User: What is the target?

Expert: It is an HTH cro/C1-type domain-containing protein from Cytophagales, possibly just one domain of it. The binder is a 94-residue minibinder.

User: Here are the starting sequences.

Target: MLTAVPPVKRKLIDIVRTYQGLLKRVDGYLKQDLEHPEIAAYLGLSLTNYYTKRRGERRFSYQDVRLLLERFGTKEELAHYWEFIEVRDKVYNCLQDSHVPLVQYRRLLNLQHYRDLARRRDHPDTWRVEDLELVGQFMESIAYCID

Starting binder: NKKLKFYIGRGIFLIWGLAVRSPVAEEIKERLKKLSEFAQEKLEKGLTEENLKALKEAFDNLLKELEPYYGEEVEEVRKELDELFKKMEKELKK

Backbone model:
Amino acid sequence: MLTAVPPVKRKLIDIVRTYQGLLKRVDGYLKQDLEHPEIAAYLGLSLTNYYTKRRGERRFSYQDVRLLLERFGTKEELAHYWEFIEVRDKVYNCLQDSHVPLVQYRRLLNLQHYRDLARRRDHPDTWRVEDLELVGQFMESIAYCID
Amino acid sequence: NKKLKFYIGRGIFLIWGLAVRSPVAEEIKERLKKLSEFAQEKLEKGLTEENLKALKEAFDNLLKELEPYYGEEVEEVRKELDELFKKMEKELKK
Repeated sequence: MLTAVPPVKRKLIDIVRTYQGLLKRVDGYLKQDLEHPEIAAYLGLSLTNYYTKRRGERRFSYQDVRLLLERFGTKEELAHYWEFIEVRDKVYNCLQDSHVPLVQYRRLLNLQHYRDLARRRDHPDTWRVEDLELVGQFMESIAYCID
Repeated sequence: NKKLKFYIGRGIFLIWGLAVRSPVAEEIKERLKKLSEFAQEKLEKGLTEENLKALKEAFDNLLKELEPYYGEEVEEVRKELDELFKKMEKELKK
């Protein structure tokens, strides 16, 4: 069954844009004069891995972002983080409940490699913000009509 | 009927999975939206055999438009859609 994303008070695109703003806020927090080895330890990262992410060569995970907002962010910023996570999980679960074939994940999520497809199918924390935007916008326009 | 809604939704996802990266993605998206609205209306009023035939024709027309871009994948989706419609026909006869 195609399950509709439950009605949320805010449109999915606004939730995605707010989360993208949180990522910029996190970057700003990390540009302060900080004890970077301490921050790396707080995130559970090697110092090398931390600097790779800080330079933008790899993305901070959702867990990384949560921990950084818990330490440096406001209450409102953390609430918006969880709002995004809730929507991501609802979209993910809708696809799982619909038993979408793995080959269709390739096209829905614009992924090239089978390993990446399997990760997305099995682990919602591997979804990128862009993945939610692509699939979520479609579900918002179509899934409400089905419900 | 939850089963009919499930089968129709699965068909919509199969078509969108083919179309999303195509040059006609926005056209197909709009057609899928209209198809979803039609299906929801008919499900609320009681889906008839005539409505099911119309849905099948609409899905077939969408696949035909996608054939120039994805011939092999279109045939795989066509097979899956045929199976879904057989299940929907059985469900309608209950």

Where is the site?

Expert: It lies toward the target's C-terminus, on helices and loops from Leu95 to Asn110 and from Leu134 to Tyr144. All structures and outcomes here are model predictions, with no experimental test behind them.

User: What happens with W16V, L32W and E80S in the binder?

Expert: Trp16, Leu32 and Glu80 sit in helices 1, 2 and 4, and their partners are unknown because the starting design cannot be placed reliably on the target. The mutant ranks lower. Its position is also uncertain, so contacts offer no explanation.

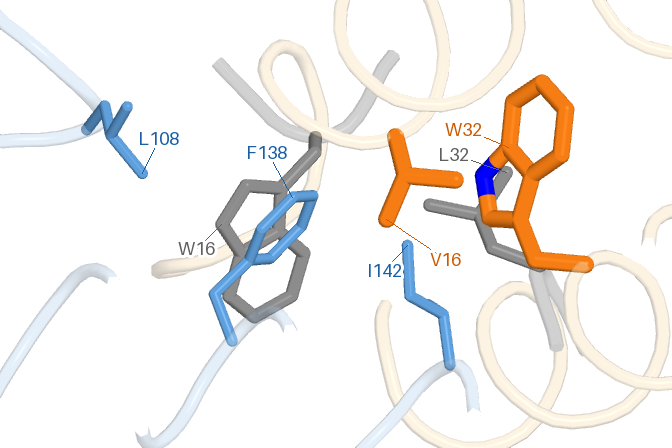
W16V and L32W near target Leu108, Phe138 and Ile142, with old side chains gray, new ones orange and target residues blue. Throughout, dashed lines are the polar contacts of just the one model drawn; the description keeps to bonds found in a majority of the models.

User: And L32F alone?

Expert: This puts an aromatic ring in place of Leu32, whose contacts are undefined. The swap is predicted to be harmful. The binding mode stays unclear, though the ring may fit less well than leucine.

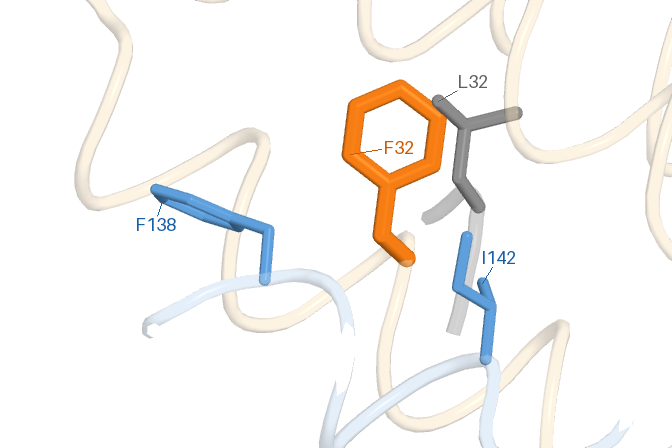
L32F with target Phe138 and Ile142.

User: What about F6Q, K29R and L32R?

Expert: Phe6 in helix 1 and Lys29 and Leu32 in helix 2 have no established partners. The mutant is a poorer predicted binder, again without a dependable placement. Replacing two hydrophobic residues with polar ones could cost packing, but no swap is isolated.

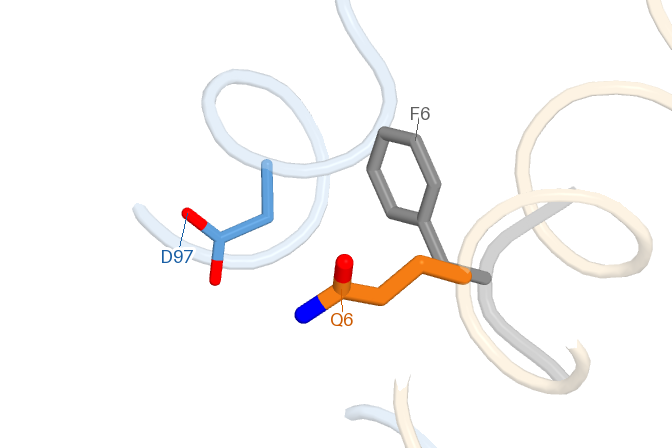
F6Q near target Asp97, with the old binder laid onto the new pose.

User: How do F6Y, G17S and Y70F fare?

Expert: Phe6 and Gly17 are in helix 1 and Tyr70 is in a loop, all with unknown contacts. Predicted affinity is lower than for the start. The complex is too uncertain to show which change matters.

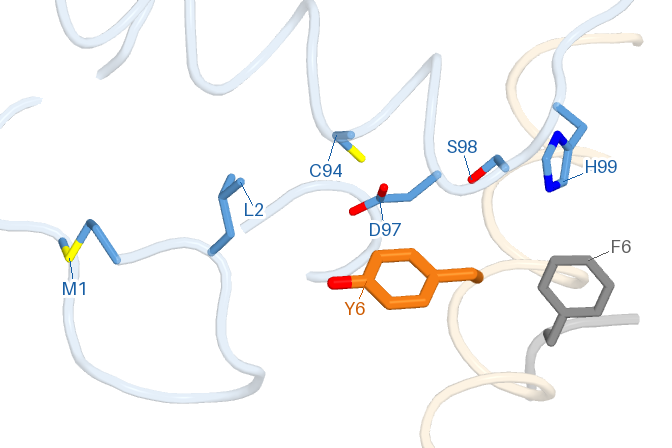
F6Y with target residues including Cys94, Asp97, Ser98 and His99.

User: What does R21I do?

Expert: It replaces a charged loop residue, Arg21, which has no known partner, with a branched hydrophobic one. The swap is predicted to be harmless but brings no gain. The binder's position remains unresolved, and the start stays the running best.

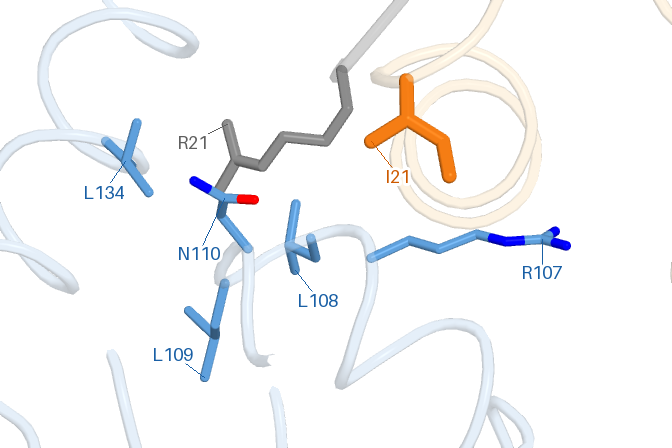
R21I with target Arg107, Leu108, Leu109, Asn110 and Leu134.

User: And R10Y?

Expert: Arg10 is in helix 1, with no contacts that can be trusted. With tyrosine there, the design ranks lower. No credible arrangement emerges to say why.

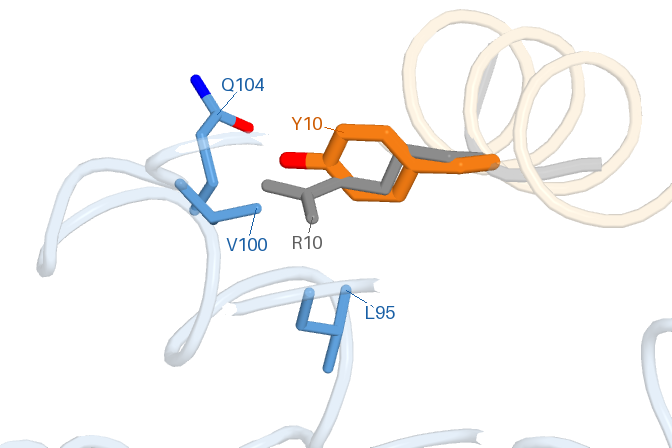
R10Y near target Leu95, Val100 and Gln104, with the old binder laid onto the new pose.

User: What about R10Y together with R21H and S36N?

Expert: Like Arg10 and Arg21, Ser36 in helix 2 has no assigned partner. This mutant is a better predicted binder and becomes the running best, carrying all three swaps forward.

The binder now has a defined position. Its Tyr10 lies against target Ser98, Val100 and Tyr144. His21 hydrogen-bonds to the backbone of target Leu108 and rests on Asn110, while Asn36 touches target Ile142 and hydrogen-bonds to its backbone. These polar side chains may anchor the binder by satisfying exposed backbone groups. Since R10Y alone ranks lower, the gain appears to need at least one of the other swaps.

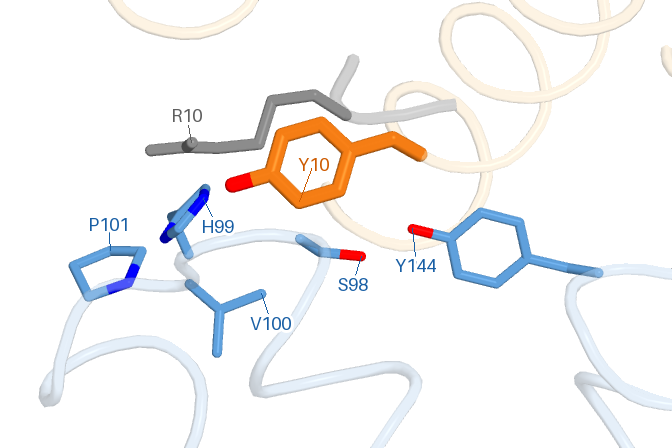
R10Y with target Ser98, His99, Val100, Pro101 and Tyr144.

User: From there, what do F6L, W16Y and V20Y do?

Expert: All are in helix 1. Phe6 contacts target Ser98 and Tyr144, Trp16 meets Phe138, and Val20 meets Leu134. Predicted affinity is much lower, and the binder loses its clear placement. Two side chains shrink and one grows, plausibly spoiling a close hydrophobic fit, though their effects cannot be separated.

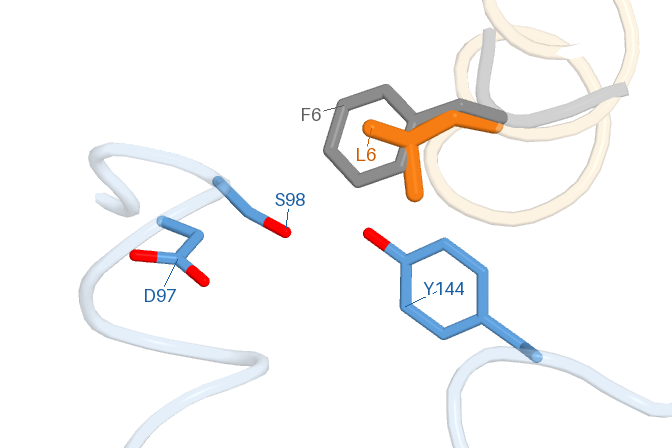
F6L near target Asp97, Ser98 and Tyr144, with the mutant laid onto the earlier design's pose.

User: And G9R, W16Y and E73K?

Expert: Gly9 grazes target Ile142 and Tyr144, Trp16 leans on Phe138, and Glu73 in helix 4 forms a salt bridge with Arg106. The combination is predicted to destabilize the complex greatly. No reliable binding mode remains. Arginine may be too large for glycine's space, and lysine would put a positive charge beside target Arg106. W16Y appears in both this mutant and the previous one, but never alone.

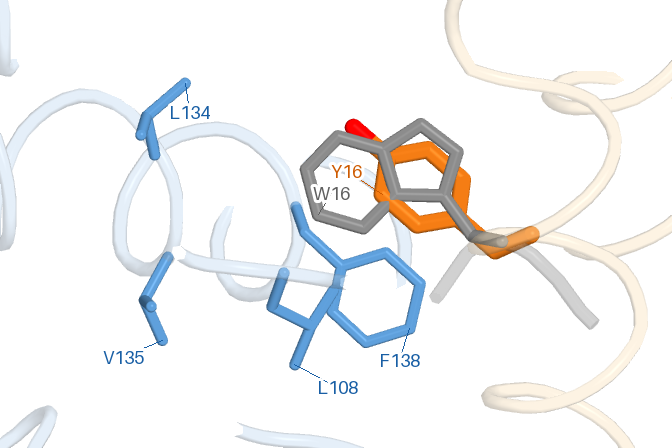
W16Y with target Leu108, Leu134, Val135 and Phe138.

User: What about E49L?

Expert: Glu49, in helix 3, makes no consistent contact with the target. Predicted affinity is essentially unchanged, so the swap is not kept. Leucine finds no lasting partner either, probably because the position is away from the interface.

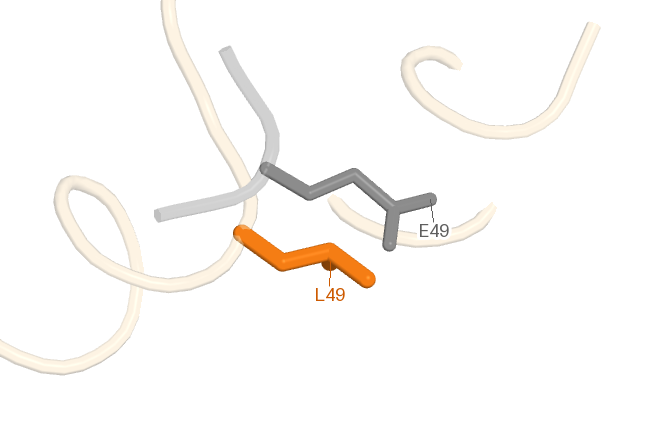
E49L, with no target residue close enough to draw.

User: How about F13L, N36F and E80D?

Expert: Phe13 in helix 1 nestles among target Leu95, Leu108, Val135, Phe138, Met139 and Tyr144, and its backbone hydrogen-bonds to Gln104. Asn36 bonds to the backbone of target Ile142, and Glu80 only brushes Pro101, Val103 and Arg107. The mutant ranks lower than the running best, and its placement becomes uncertain. Leucine may underfill the hydrophobic pocket, and phenylalanine cannot make asparagine's side-chain hydrogen bond. Any of the swaps could contribute.

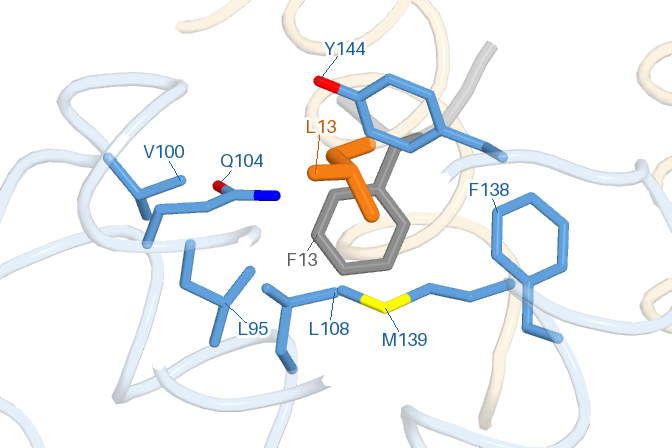
F13L with target Leu95, Val100, Gln104, Leu108, Phe138, Met139 and Tyr144.

User: What does K33I do?

Expert: Lys33 in helix 2 only skims target Ser141. The mutant is a much better predicted binder and takes over as the running best. Ile33 sits more firmly against Ser141. A compact hydrophobic side chain may suit this edge better than a flexible charged one, although that modest contact hardly explains so large a gain.

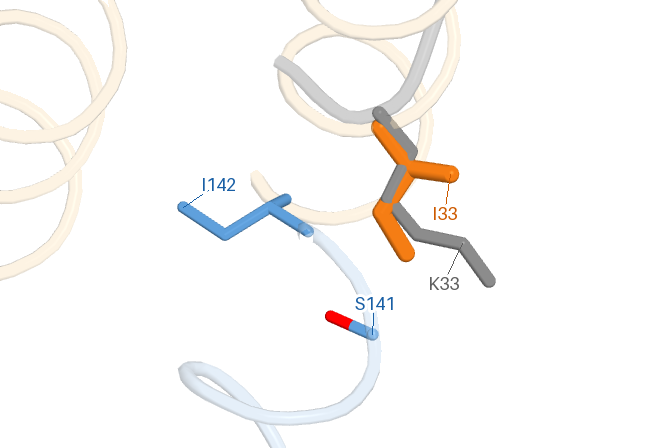
K33I with target Ser141 and Ile142.

User: And F6V, G9T and L14N?

Expert: In helix 1, Phe6 rests on target Ser98 and Tyr144, Gly9 lightly touches Ile142 and Tyr144, and Leu14 just reaches Gln104 and Arg107. The mutant ranks far lower.

Val6 meets target Ile146 instead, Thr9 has no persistent partner, and Asn14 lies against Gln104. Elsewhere, Tyr10 loses target Ser98 and gains Pro101, Phe13 loses Tyr144, and Trp16 loses Leu108. This suggests that helix 1 shifts in its seat, perhaps from losing the ring at position 6 or adding bulk at position 9.

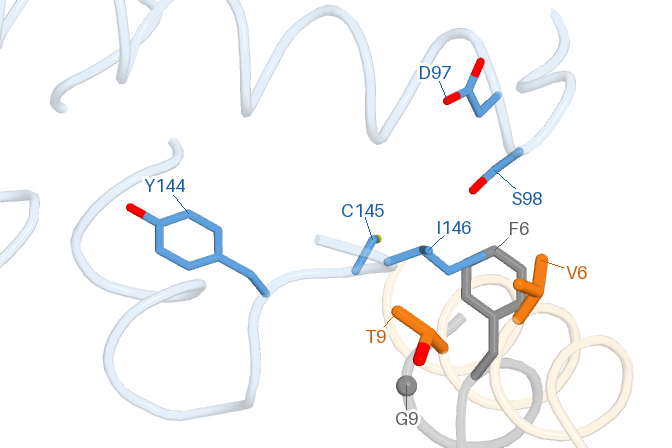
F6V and G9T with target Asp97, Ser98, Tyr144, Cys145 and Ile146.

User: What about L14R?

Expert: Leu14 has only glancing contact with target Gln104 and Arg107. The swap is predicted to stabilize the complex and joins the running best.

Arg14 lies along target Pro101 and Gln104 and hydrogen-bonds to Gln104. Its length probably lets it combine packing with a polar bond that leucine cannot make. Binder Tyr70 and Glu73 also gain contact with target Arg107, and Glu73 with Val103. In exchange, Tyr10 leaves target Val100, Ile33 leaves Ser141, and Asn36 loses its hydrogen bond to Ile142, so those interactions appear dispensable here.

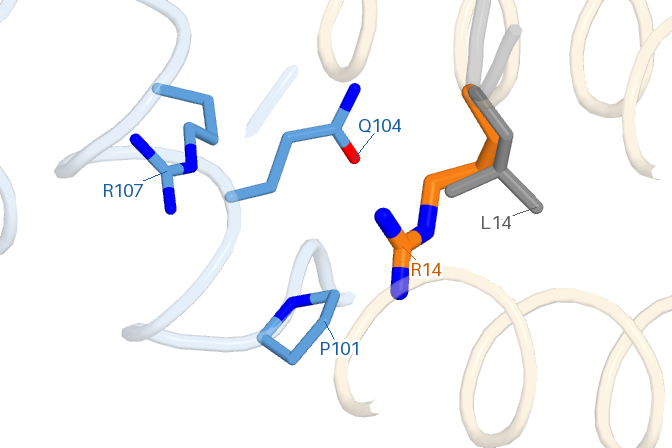
L14R with target Pro101, Gln104 and Arg107.

User: And G17S?

Expert: Gly17 in helix 1 makes faint contact with target Gln104, Arg107 and Leu108. Serine there is predicted to be very harmful, and the binder can no longer be placed with confidence. The helix probably passes so close to the target that even a small side chain crowds it. That is consistent with the lower rank of the earlier mutant containing G17S.

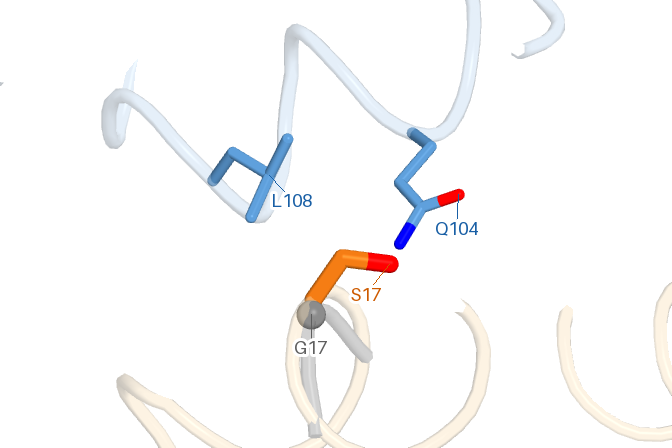
G17S near target Gln104 and Leu108, with the mutant laid onto the earlier design's pose.

User: Which design is best overall?

Expert: The one carrying R10Y, L14R, R21H, K33I and S36N. It ranks far higher than the start and has a confidently predicted interface.

Final binder: NKKLKFYIGYGIFRIWGLAVHSPVAEEIKERLIKLNEFAQEKLEKGLTEENLKALKEAFDNLLKELEPYYGEEVEEVRKELDELFKKMEKELKK

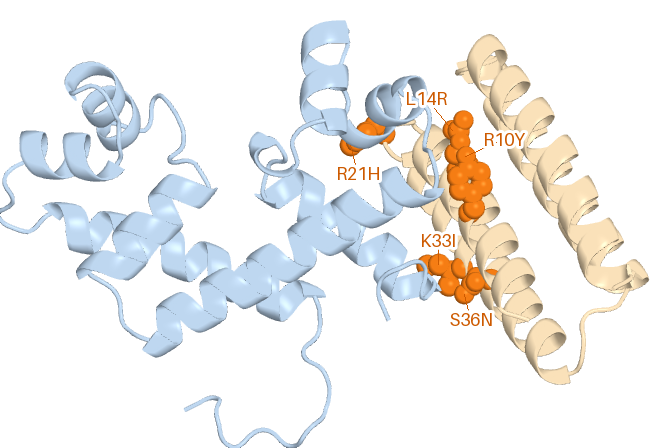
The final complex, with the target pale blue, the binder pale orange and side chains that differ from the start as orange spheres.

User: So what does this target want from a binder?

Expert: The predictions favor a closely fitted, largely hydrophobic face on helix 1. Binder Phe13 fills the central pocket, Trp16 covers target Leu108, Leu134, Val135 and Phe138, and Phe6 and Tyr10 lie on Ser98 and Tyr144. Ile12 and Val20 extend that face, while Lys29 and Leu32 in helix 2 also meet target Phe138.

Around this core, the predictions favor polar partners: Arg14 for target Gln104, His21 for the Leu108 backbone, and acidic Glu73 for Arg106 and Arg107, with Tyr70 alongside Arg107. Asn36 rests on target Ile142. Isoleucine is strongly preferred to lysine at position 33, for reasons the final contacts leave unclear.

The clearest thing to avoid is replacing Gly17, even with serine. Adding bulk at positions 9 or 20, shrinking the aromatics at 6, 13 or 16, and reversing the charge at 73 also look unfavorable, though that evidence comes only from combined swaps.